Interviewer: The target is the copper homeostasis protein cutC homolog from Ecdysozoa.
Target sequence: MSARLEICVDSYESAVNAVNGGANQLEVCSALTLGGLTPSIGLVRRLRASYPNMPLFVLIRPRNGDFIYTKEEVDVMLEDLRVMKSIGVAGFVFGIMNK
Starting binder sequence: MKKLYFFQFPASPFEIDDMPVRLIFPVLTDDREAALAYGRERGAAVWEGDPDDEPALAERLPPDGYPANPWRLVDISR

The predicted pose of the binder on its target:
Amino acid sequence: MSARLEICVDSYESAVNAVNGGANQLEVCSALTLGGLTPSIGLVRRLRASYPNMPLFVLIRPRNGDFIYTKEEVDVMLEDLRVMKSIGVAGFVFGIMNK
Amino acid sequence: MKKLYFFQFPASPFEIDDMPVRLIFPVLTDDREAALAYGRERGAAVWEGDPDDEPALAERLPPDGYPANPWRLVDISR
């Protein structure tokens, strides 16, 4: 039974280290010191290009703070999701909570 | 002392815009073993956070707020 290794990364360098360390897929974000935010399009495009067979899961989190989003914030999140989908990512990660 | 525990569920029963999604759900608790057991029972990745680093989450979360089904909290029908 094979195990998959997913590593969370917030920079090109950390992604290279994760791949060299044996990651089978990546969770991509920015600002891990803040718990992770939506990564730049540039980072995701570069990782997609550098590792065409690596599944990328992208965190969609538009701000620090709670996970209770306004309608406008949800619209931002969906816009980001669609752009990342067009790059060819494997899927997404969202935070949720009870109000 | 209460801590934040985050659970990342490995798959959800639904997609958003035809794409797979995973959910992260926070719980505030002082019972580390209960948090780890909850994660094990559901096959979730679990990690601990400091509530002082996430004051907005810590302020809004009830203690020991483990949902039976966190996917029922998602309303992203668009």
Every structure and every binding effect we discuss is a computer prediction; none has been measured in a laboratory.

Interviewer: Step 1 puts tryptophan in place of Glu54. What is Glu54 doing?

Designer: It sits in a binder loop and forms a salt bridge with the target's Arg61. With the edit, the design is a better predicted binder than the starting parent, so Trp54 is carried forward. Trp54 gives up the charge pair and lies against the target's Gly35, Arg61 and Phe67. The likely reason is size: a broad aromatic ring can cover more of this patch than a lone acid. One contact elsewhere goes, between the binder's Leu73 and the target's Asn98.

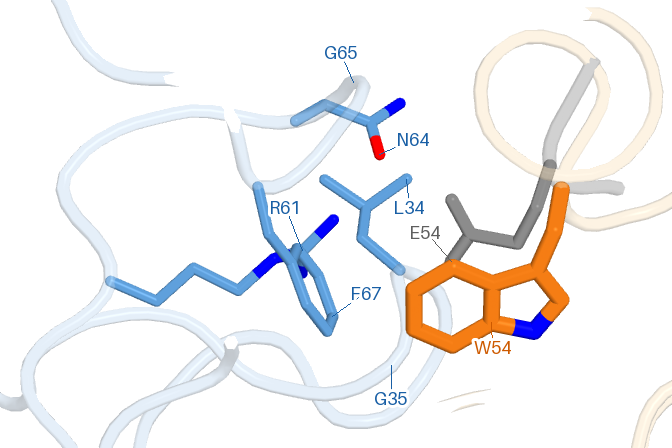
Tryptophan in place of Glu54, with the old side chain in gray, the new one in orange and the target's residues, including Gly35, Arg61 and Phe67, in blue. Throughout, dashed lines are the polar contacts of just the one model drawn; the discussion ignores those that don't recur across predictions.

Interviewer: Step 2 makes three edits: phenylalanine in place of Gln8, valine in place of Ile16 and lysine in place of Leu23. What do those residues touch?

Designer: All three are on binder strands. Gln8 only grazes the target's Glu6, Glu27 and Val93. Ile16 nestles against Leu81 and Phe94, and Leu23 against Ile96. The triple edit is a far poorer predicted binder than the parent, and it is dropped. The model no longer settles on a binding pose it trusts, so there are no new contacts to read. My inference is that a charged lysine suits the greasy surface at Ile96 badly, but the three edits can't be separated.

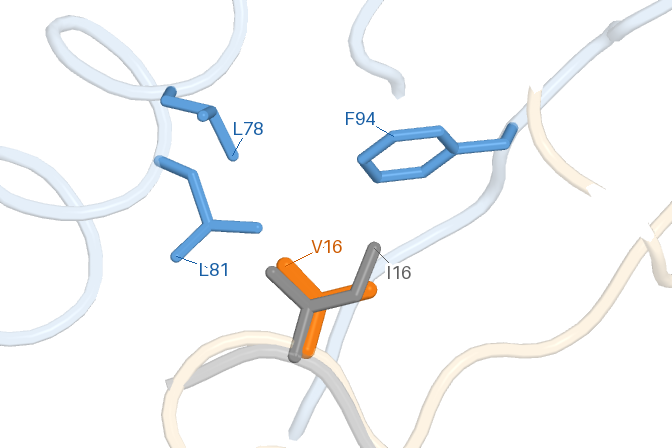
Valine in place of Ile16, near the target's Leu78, Leu81 and Phe94.

Interviewer: Step 3 puts glycine in place of Gln8, methionine in place of Arg22 and tyrosine in place of Arg60.

Designer: Gln8 is the same light toucher as before. Arg22, in the central binder strand, has a salt bridge with the target's Glu6, leans on Phe57 and Val93, and shares backbone hydrogen bonds with Phe92 and Phe94. Arg60, on a helix, pairs with Asp66 and also rests on Ile68. Against the parent, this trio is a much poorer predicted binder, so the parent stands. Met22 keeps the backbone bonds and touches Leu5 and Val93, Tyr60 just grazes Asp66, and Gly8 has no lasting contact. The whole pose shifts. Losing two positive charges that faced two target acids is a plausible cause.

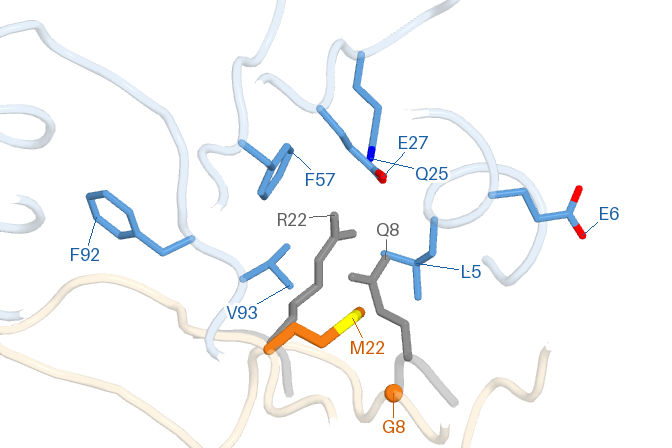
Methionine in place of Arg22 and glycine in place of Gln8, near the target's Glu6, Phe57 and Val93.

Interviewer: Step 4 also has three: glutamate in place of Asp17, lysine in place of Arg22 and phenylalanine in place of Val74.

Designer: Asp17, in a loop, has a salt bridge with the target's Lys85, and its backbone bonds to the same residue. Arg22 has the contacts I just gave. Val74, in a loop near the binder's end, sits against Ile96. Together these edits give a better predicted binder than the parent, and all three are kept. Glu17 now pairs with Arg82, touches Leu81 and keeps its backbone bond to Lys85. Lys22 holds on to Glu6 and Phe57 but lets go of Val93. Phe74 reaches Phe94 as well as Ile96, and the binder's Ile76 gains Met77 and Leu78. The larger, greasier side chain at 74 may help, though nothing here isolates it.

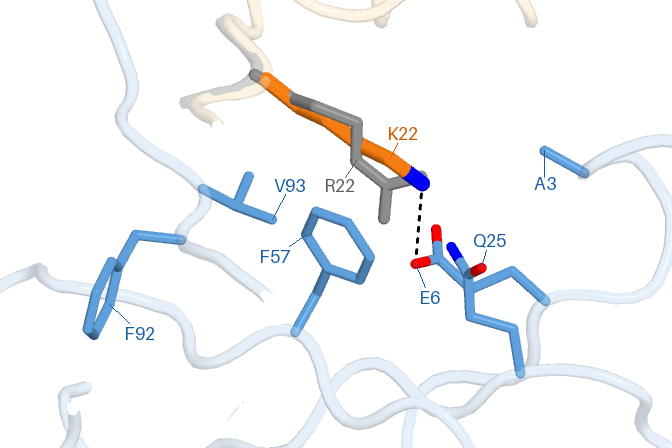
Lysine in place of Arg22, near the target's Glu6, Phe57 and Val93.

Interviewer: Step 5 returns to position 54, with glutamine in place of Trp54. It also puts glutamate in place of Trp71 and in place of Ser77.

Designer: Trp54 covers Gly35, Arg61 and Phe67 on the target. Trp71 and Ser77, both in loops, have no lasting contact with it. The result is a far poorer predicted binder than the parent, so none of the three is kept. Gln54 has a hydrogen bond to Arg61 and touches Leu34, but the coverage of Gly35 and Phe67 is gone. Some contacts appear elsewhere, such as a salt bridge from the binder's Glu17 to Lys85, while Ala56 loses Gly65 and Asp66. A small polar side chain probably can't replace the aromatic surface, although the other two edits may share the blame.

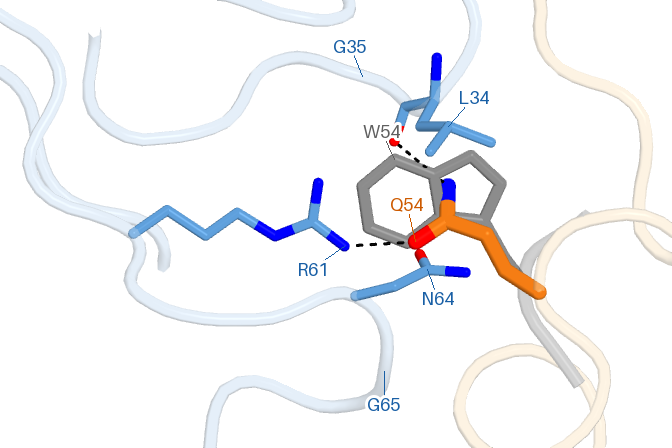
Glutamine in place of Trp54, with the old binder laid onto the new pose, near the target's Leu34, Gly35 and Arg61.

Interviewer: Step 6 puts aspartate in place of Glu17, tyrosine in place of Lys22 and isoleucine in place of Phe74.

Designer: In the parent, Glu17 pairs with the target's Arg82, Lys22 pairs with Glu6 and rests on Phe57, and Phe74 lies against Phe94 and Ile96. This version is a poorer predicted binder, and the parent stays. Asp17 pairs with Lys85 instead of Arg82. Tyr22 keeps Phe57 and the backbone bonds but has no salt bridge, and Ile74 only grazes Ile96. A neutral tyrosine can't replace lysine's charge opposite Glu6, which may account for part of the drop.

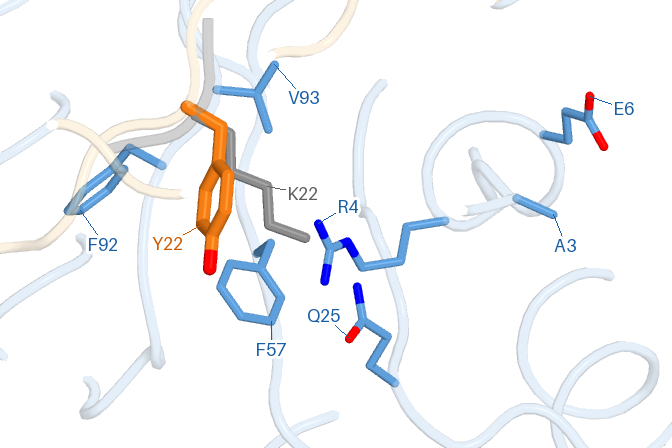
Tyrosine in place of Lys22, near the target's Glu6, Phe57 and Val93.

Interviewer: Step 7: isoleucine in place of Pro20, asparagine in place of Leu23 and asparagine in place of Asp75.

Designer: Pro20 begins the central strand's run along the target, sharing a backbone hydrogen bond with Phe92. Leu23 sits on Ile96, and Asp75, in a loop, has no lasting contact. The set is a far poorer predicted binder than the parent and goes no further. Again the model finds no pose it can stand behind, so new contacts can't be described. Polar asparagine is a doubtful match for the greasy Ile96, but the change at Pro20 could matter just as much.

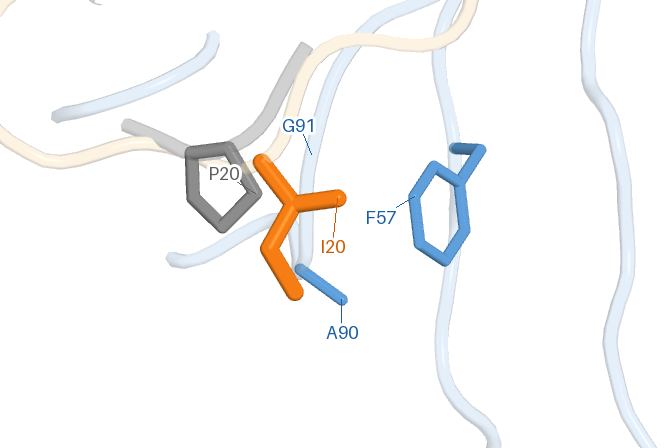
Isoleucine in place of Pro20, near the target's Phe57, Ala90 and Gly91.

Interviewer: Step 8 stays on that strand: serine in place of Met19, tryptophan in place of Pro20 and leucine in place of Lys22.

Designer: Met19 covers the target's Lys85, Val89 and Phe92. Pro20 has its backbone bond to Phe92, and Lys22 its salt bridge with Glu6. Changing all three gives a much poorer predicted binder, and the parent is unchanged. The predicted pose is too uncertain to interpret. One likely factor is that leucine has no charge to offer Glu6, but three neighbouring edits at once leave the cause open.

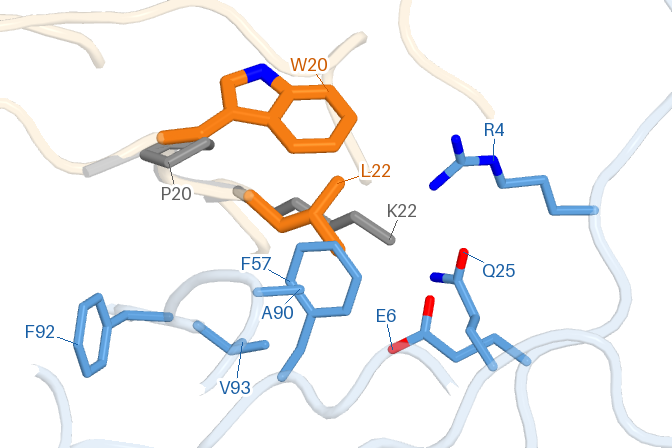
Leucine in place of Lys22 and tryptophan in place of Pro20, near the target's Glu6, Ala90 and Phe92.

Interviewer: Step 9 puts aspartate in place of Glu17, leucine in place of Met19 and isoleucine in place of Phe74.

Designer: The old contacts are those of the parent: Glu17 with Leu81, Arg82 and Lys85, Met19 with Lys85, Val89 and Phe92, and Phe74 with Phe94 and Ile96. The combination is a poorer predicted binder than the parent and is set aside. Asp17 keeps the backbone bond to Lys85 but has no salt bridge. Leu19 loses Val89, and Ile74 loses Phe94. Pro20 gains Ala90 and Gly91, which evidently doesn't compensate. Shorter side chains reaching less of the target would fit this result.

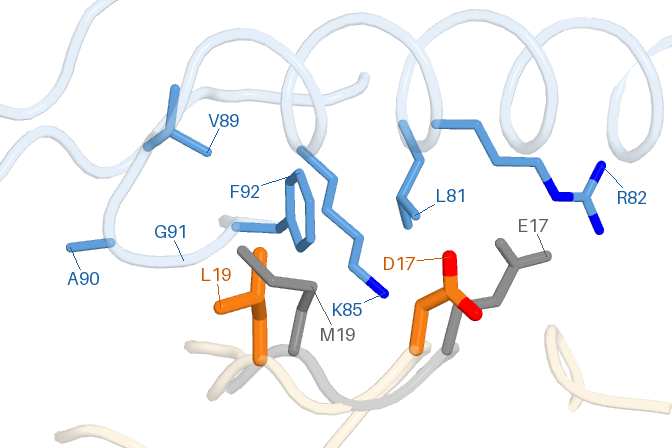
Leucine in place of Met19 and aspartate in place of Glu17, near the target's Arg82, Lys85 and Val89.

Interviewer: Step 10: asparagine in place of Lys22, leucine in place of Pro26 and leucine in place of Ile76.

Designer: Lys22 pairs with Glu6. Pro26, at the far end of the central strand, touches Phe67 and Met97, and Ile76, in the tail loop, touches Met77, Leu78 and Phe94. This is a poorer predicted binder than the parent, so all three edits are dropped. Asn22 still rests on Phe57 but has no salt bridge. Leu26 loses Met97 while gaining a backbone bond with Ile96, and Leu76 swaps Met77 and Leu78 for Val74. The missing charge opposite Glu6 is a reasonable suspect, not a proven one.

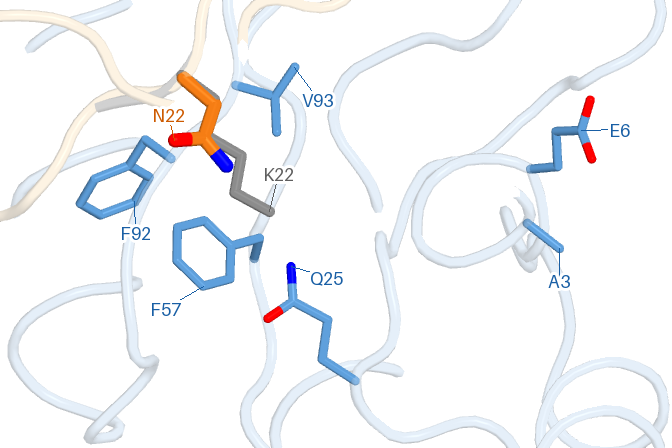
Asparagine in place of Lys22, near the target's Glu6, Phe57 and Phe92.

Interviewer: Step 11 is a single edit, glutamate in place of Ala56.

Designer: Ala56 is on a helix, against the target's Gly65 and Asp66. The edited design is about as good a predicted binder as the parent, and the parent is retained. Glu56 touches the same two residues. The added acid faces another acid, Asp66, so it has no obvious charge partner to gain from.

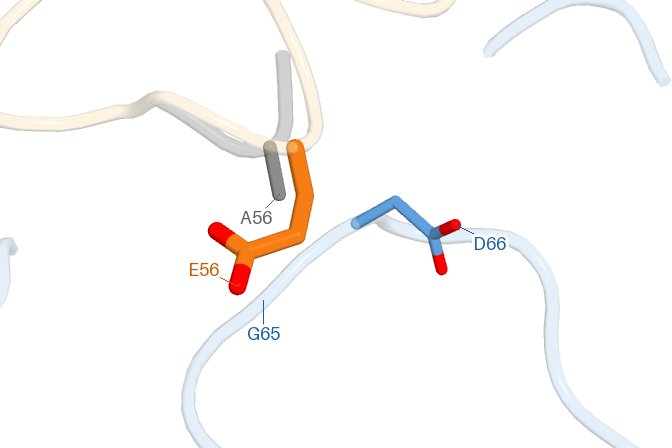
Glutamate in place of Ala56, near the target's Gly65 and Asp66.

Interviewer: Step 12 is also single: glutamate in place of Asp53.

Designer: Asp53 lies in a loop and has no lasting contact with the target. The predicted binding is level with the parent's, and the edit is not carried forward. Glu53 makes no contact either, and it keeps the same charge, so little change is unsurprising. The only difference is a lost contact between Ile76 and Leu78.

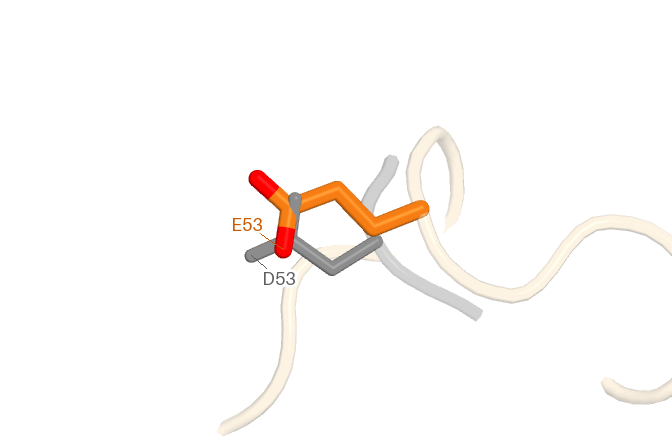
Glutamate in place of Asp53, with no target residue close enough to be drawn.

Interviewer: Step 13 puts tyrosine in place of Glu17, lysine in place of Arg60 and tyrosine in place of Pro70.

Designer: Glu17 pairs with the target's Arg82. Arg60 pairs with Asp66 and also touches Ile68 and Met97, while Pro70, in a loop, only grazes Ile96. The trio is a far poorer predicted binder than the parent, which remains in place. Tyr17 rests on Leu78 and Leu81 and keeps its backbone bond to Lys85. Lys60 barely meets Asp66 and Ile68, and Tyr70 touches nothing lasting. Two salt bridges vanish together, a likely though unseparated cause.

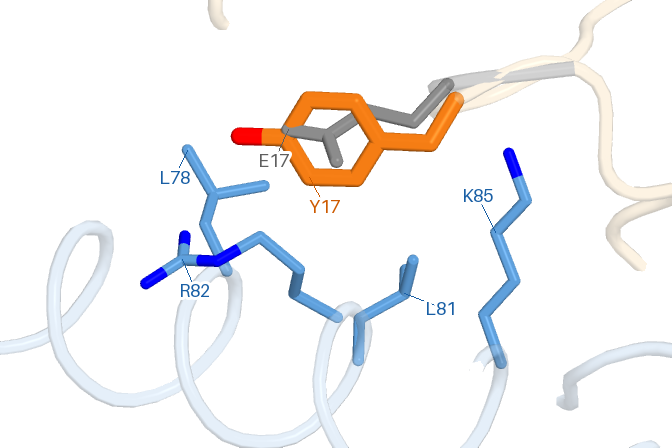
Tyrosine in place of Glu17, near the target's Leu81, Arg82 and Lys85.

Interviewer: Step 14 is tryptophan in place of Phe25, alone.

Designer: Phe25 is on the central strand, against the target's Ile96 and Met97. Tryptophan makes the design a poorer predicted binder, so Phe25 stays. Trp25 keeps both contacts and adds Asn98, while Ile76 loses Met77 elsewhere. The contacts don't really explain the drop.

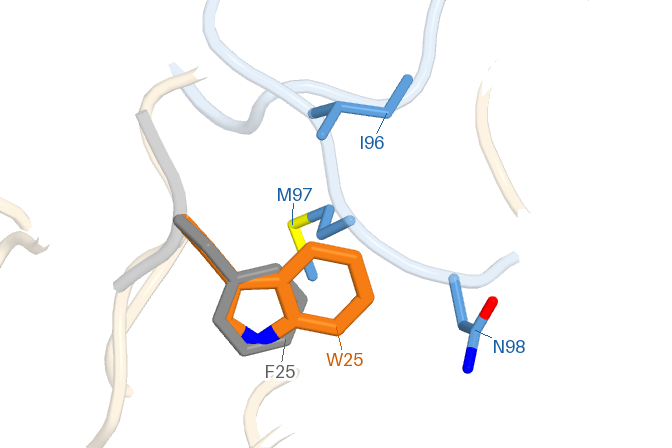
Tryptophan in place of Phe25, near the target's Ile96, Met97 and Asn98.

Interviewer: Step 15 tries methionine in place of Phe25, with aspartate in place of Pro70 and isoleucine in place of Phe74.

Designer: Phe25 touches Ile96 and Met97, Pro70 grazes Ile96, and Phe74 covers Phe94 and Ile96. The design is a poorer predicted binder than the parent, and nothing is kept. Met25 and Ile74 each hold only Ile96, and Asp70 has no lasting contact. Pro26 also loses Met97, though the backbone of the binder's Gly65 gains a bond to Asn98. Losing two aromatic rings from a greasy patch may be the cost.

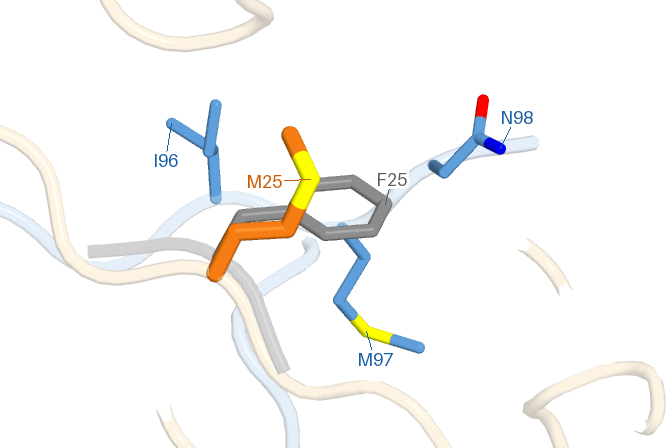
Methionine in place of Phe25, near the target's Ile96, Met97 and Asn98.

Interviewer: Step 16: arginine in place of Lys22, glutamate in place of Leu23 and glycine in place of Leu73.

Designer: Lys22 has Glu6 and Phe57, Leu23 has Ile96, and Leu73, in a loop, has Asn98. Together the edits make a far poorer predicted binder than the parent, and they are rejected. Arg22 keeps the salt bridge and adds Val93, but it lies close to the target's like-charged Arg4. Glu23 barely brushes Phe94 and Ile96, and Gly73 touches nothing lasting. An acid against that greasy surface is the plainest suspect.

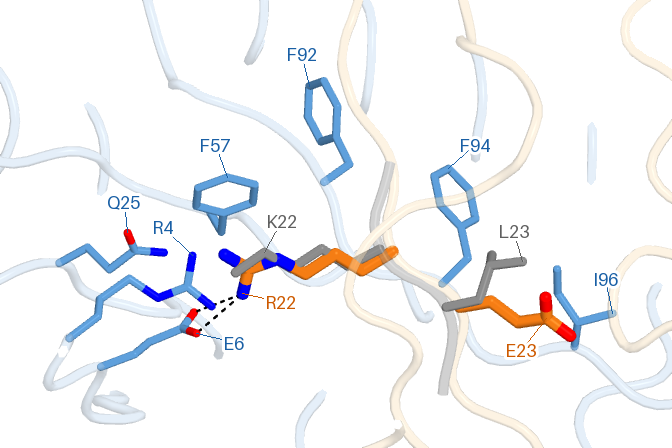
Arginine in place of Lys22 and glutamate in place of Leu23, near the target's Arg4, Glu6 and Ile96.

Interviewer: Step 17 puts leucine in place of Phe25, glutamate in place of Asp53 and glutamate in place of Ser77.

Designer: Phe25 touches Ile96 and Met97, and the other two have no lasting contact. This set is a far better predicted binder than the parent, and all three edits are carried forward. Leu25 keeps only Ile96, and Glu53 and Glu77 still touch nothing. Elsewhere, Glu17 adds a salt bridge with Lys85 and Met19 reaches Ala90, while Arg60 loses Met97. Glutamate at 53 changed little by itself in step 12, but leucine and Glu77 can't be told apart, and the contacts don't account for so large a gain.

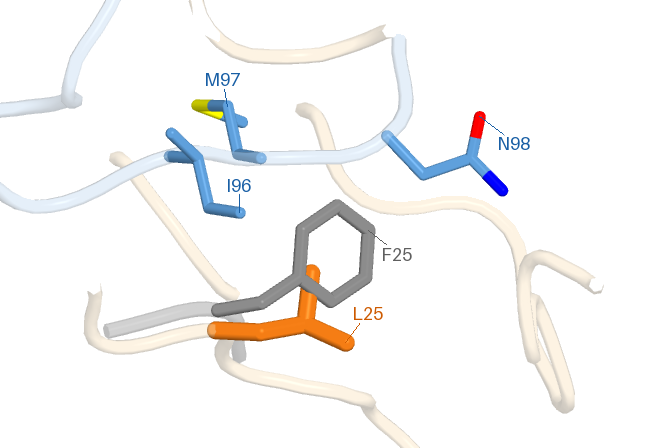
Leucine in place of Phe25, near the target's Ile96, Met97 and Asn98.

Interviewer: Step 18 is alanine in place of Leu57, alone.

Designer: Leu57 is on a helix and fits against the target's Asp66, Phe67 and Met97. The edit gives a far poorer predicted binder, so Leu57 is retained. Ala57 barely reaches Met97. Trp54 picks up Gly65, Asp66 and Met97, but Glu17 loses its contacts with Lys85. Alanine is probably just too small to fill leucine's place.

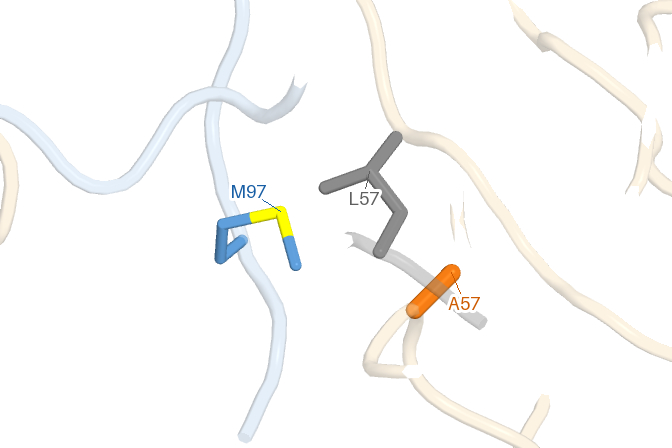
Alanine in place of Leu57, with the old binder laid onto the new pose, near the target's Met97.

Interviewer: Which design finishes as the best?

Designer: The one from step 17, a far better predicted binder than the start. It carries Glu17, Lys22, Leu25, Glu53, Trp54, Phe74 and Glu77.
Final binder sequence: MKKLYFFQFPASPFEIEDMPVKLILPVLTDDREAALAYGRERGAAVWEGDPDEWPALAERLPPDGYPANPWRLFDIER

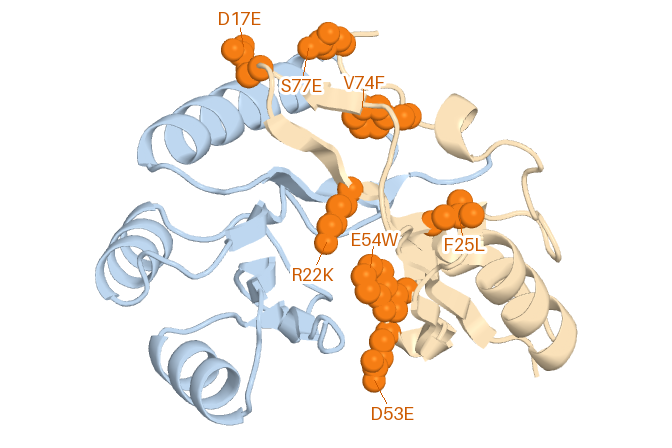
The whole final complex, with the target in pale blue, the binder in pale orange and the side chains that differ from the start as orange spheres.

Interviewer: So what does this target want from a binder?

Designer: The predictions favor a central binder strand, residues 19 to 26, running along the target's strand from Gly91 to Ile96 with greasy side chains facing it. Leu23 should stay greasy: lysine, asparagine and glutamate there all came in far poorer sets. At 25, leucine belongs to the best design, while tryptophan alone was poorer and methionine was poorer in company. Met19, Pro20 and Pro26 look worth keeping, though their replacements were only tested in groups.

Around that strand, charges should answer charges. Position 22 wants a positive side chain for Glu6. Methionine, tyrosine, leucine and asparagine all came in poorer sets, and the choice between lysine and arginine is unsettled. Position 17 suits an acid facing Arg82 and Lys85, with glutamate favored over aspartate, and Arg60 suits Asp66. Those preferences also rest on grouped edits.

At the edges, the predictions favor bulk. Tryptophan at 54 beat glutamate on its own, and Leu57 is the clearest single need, since cutting it to alanine was so costly. Phenylalanine at 74 looks better than isoleucine, which appeared in three poorer sets. Positions 53 and 56 tolerate glutamate with little change. What to avoid is polar or charged side chains against Phe94 and Ile96, small ones where Leu57 and Trp54 sit, and neutral ones opposite Glu6.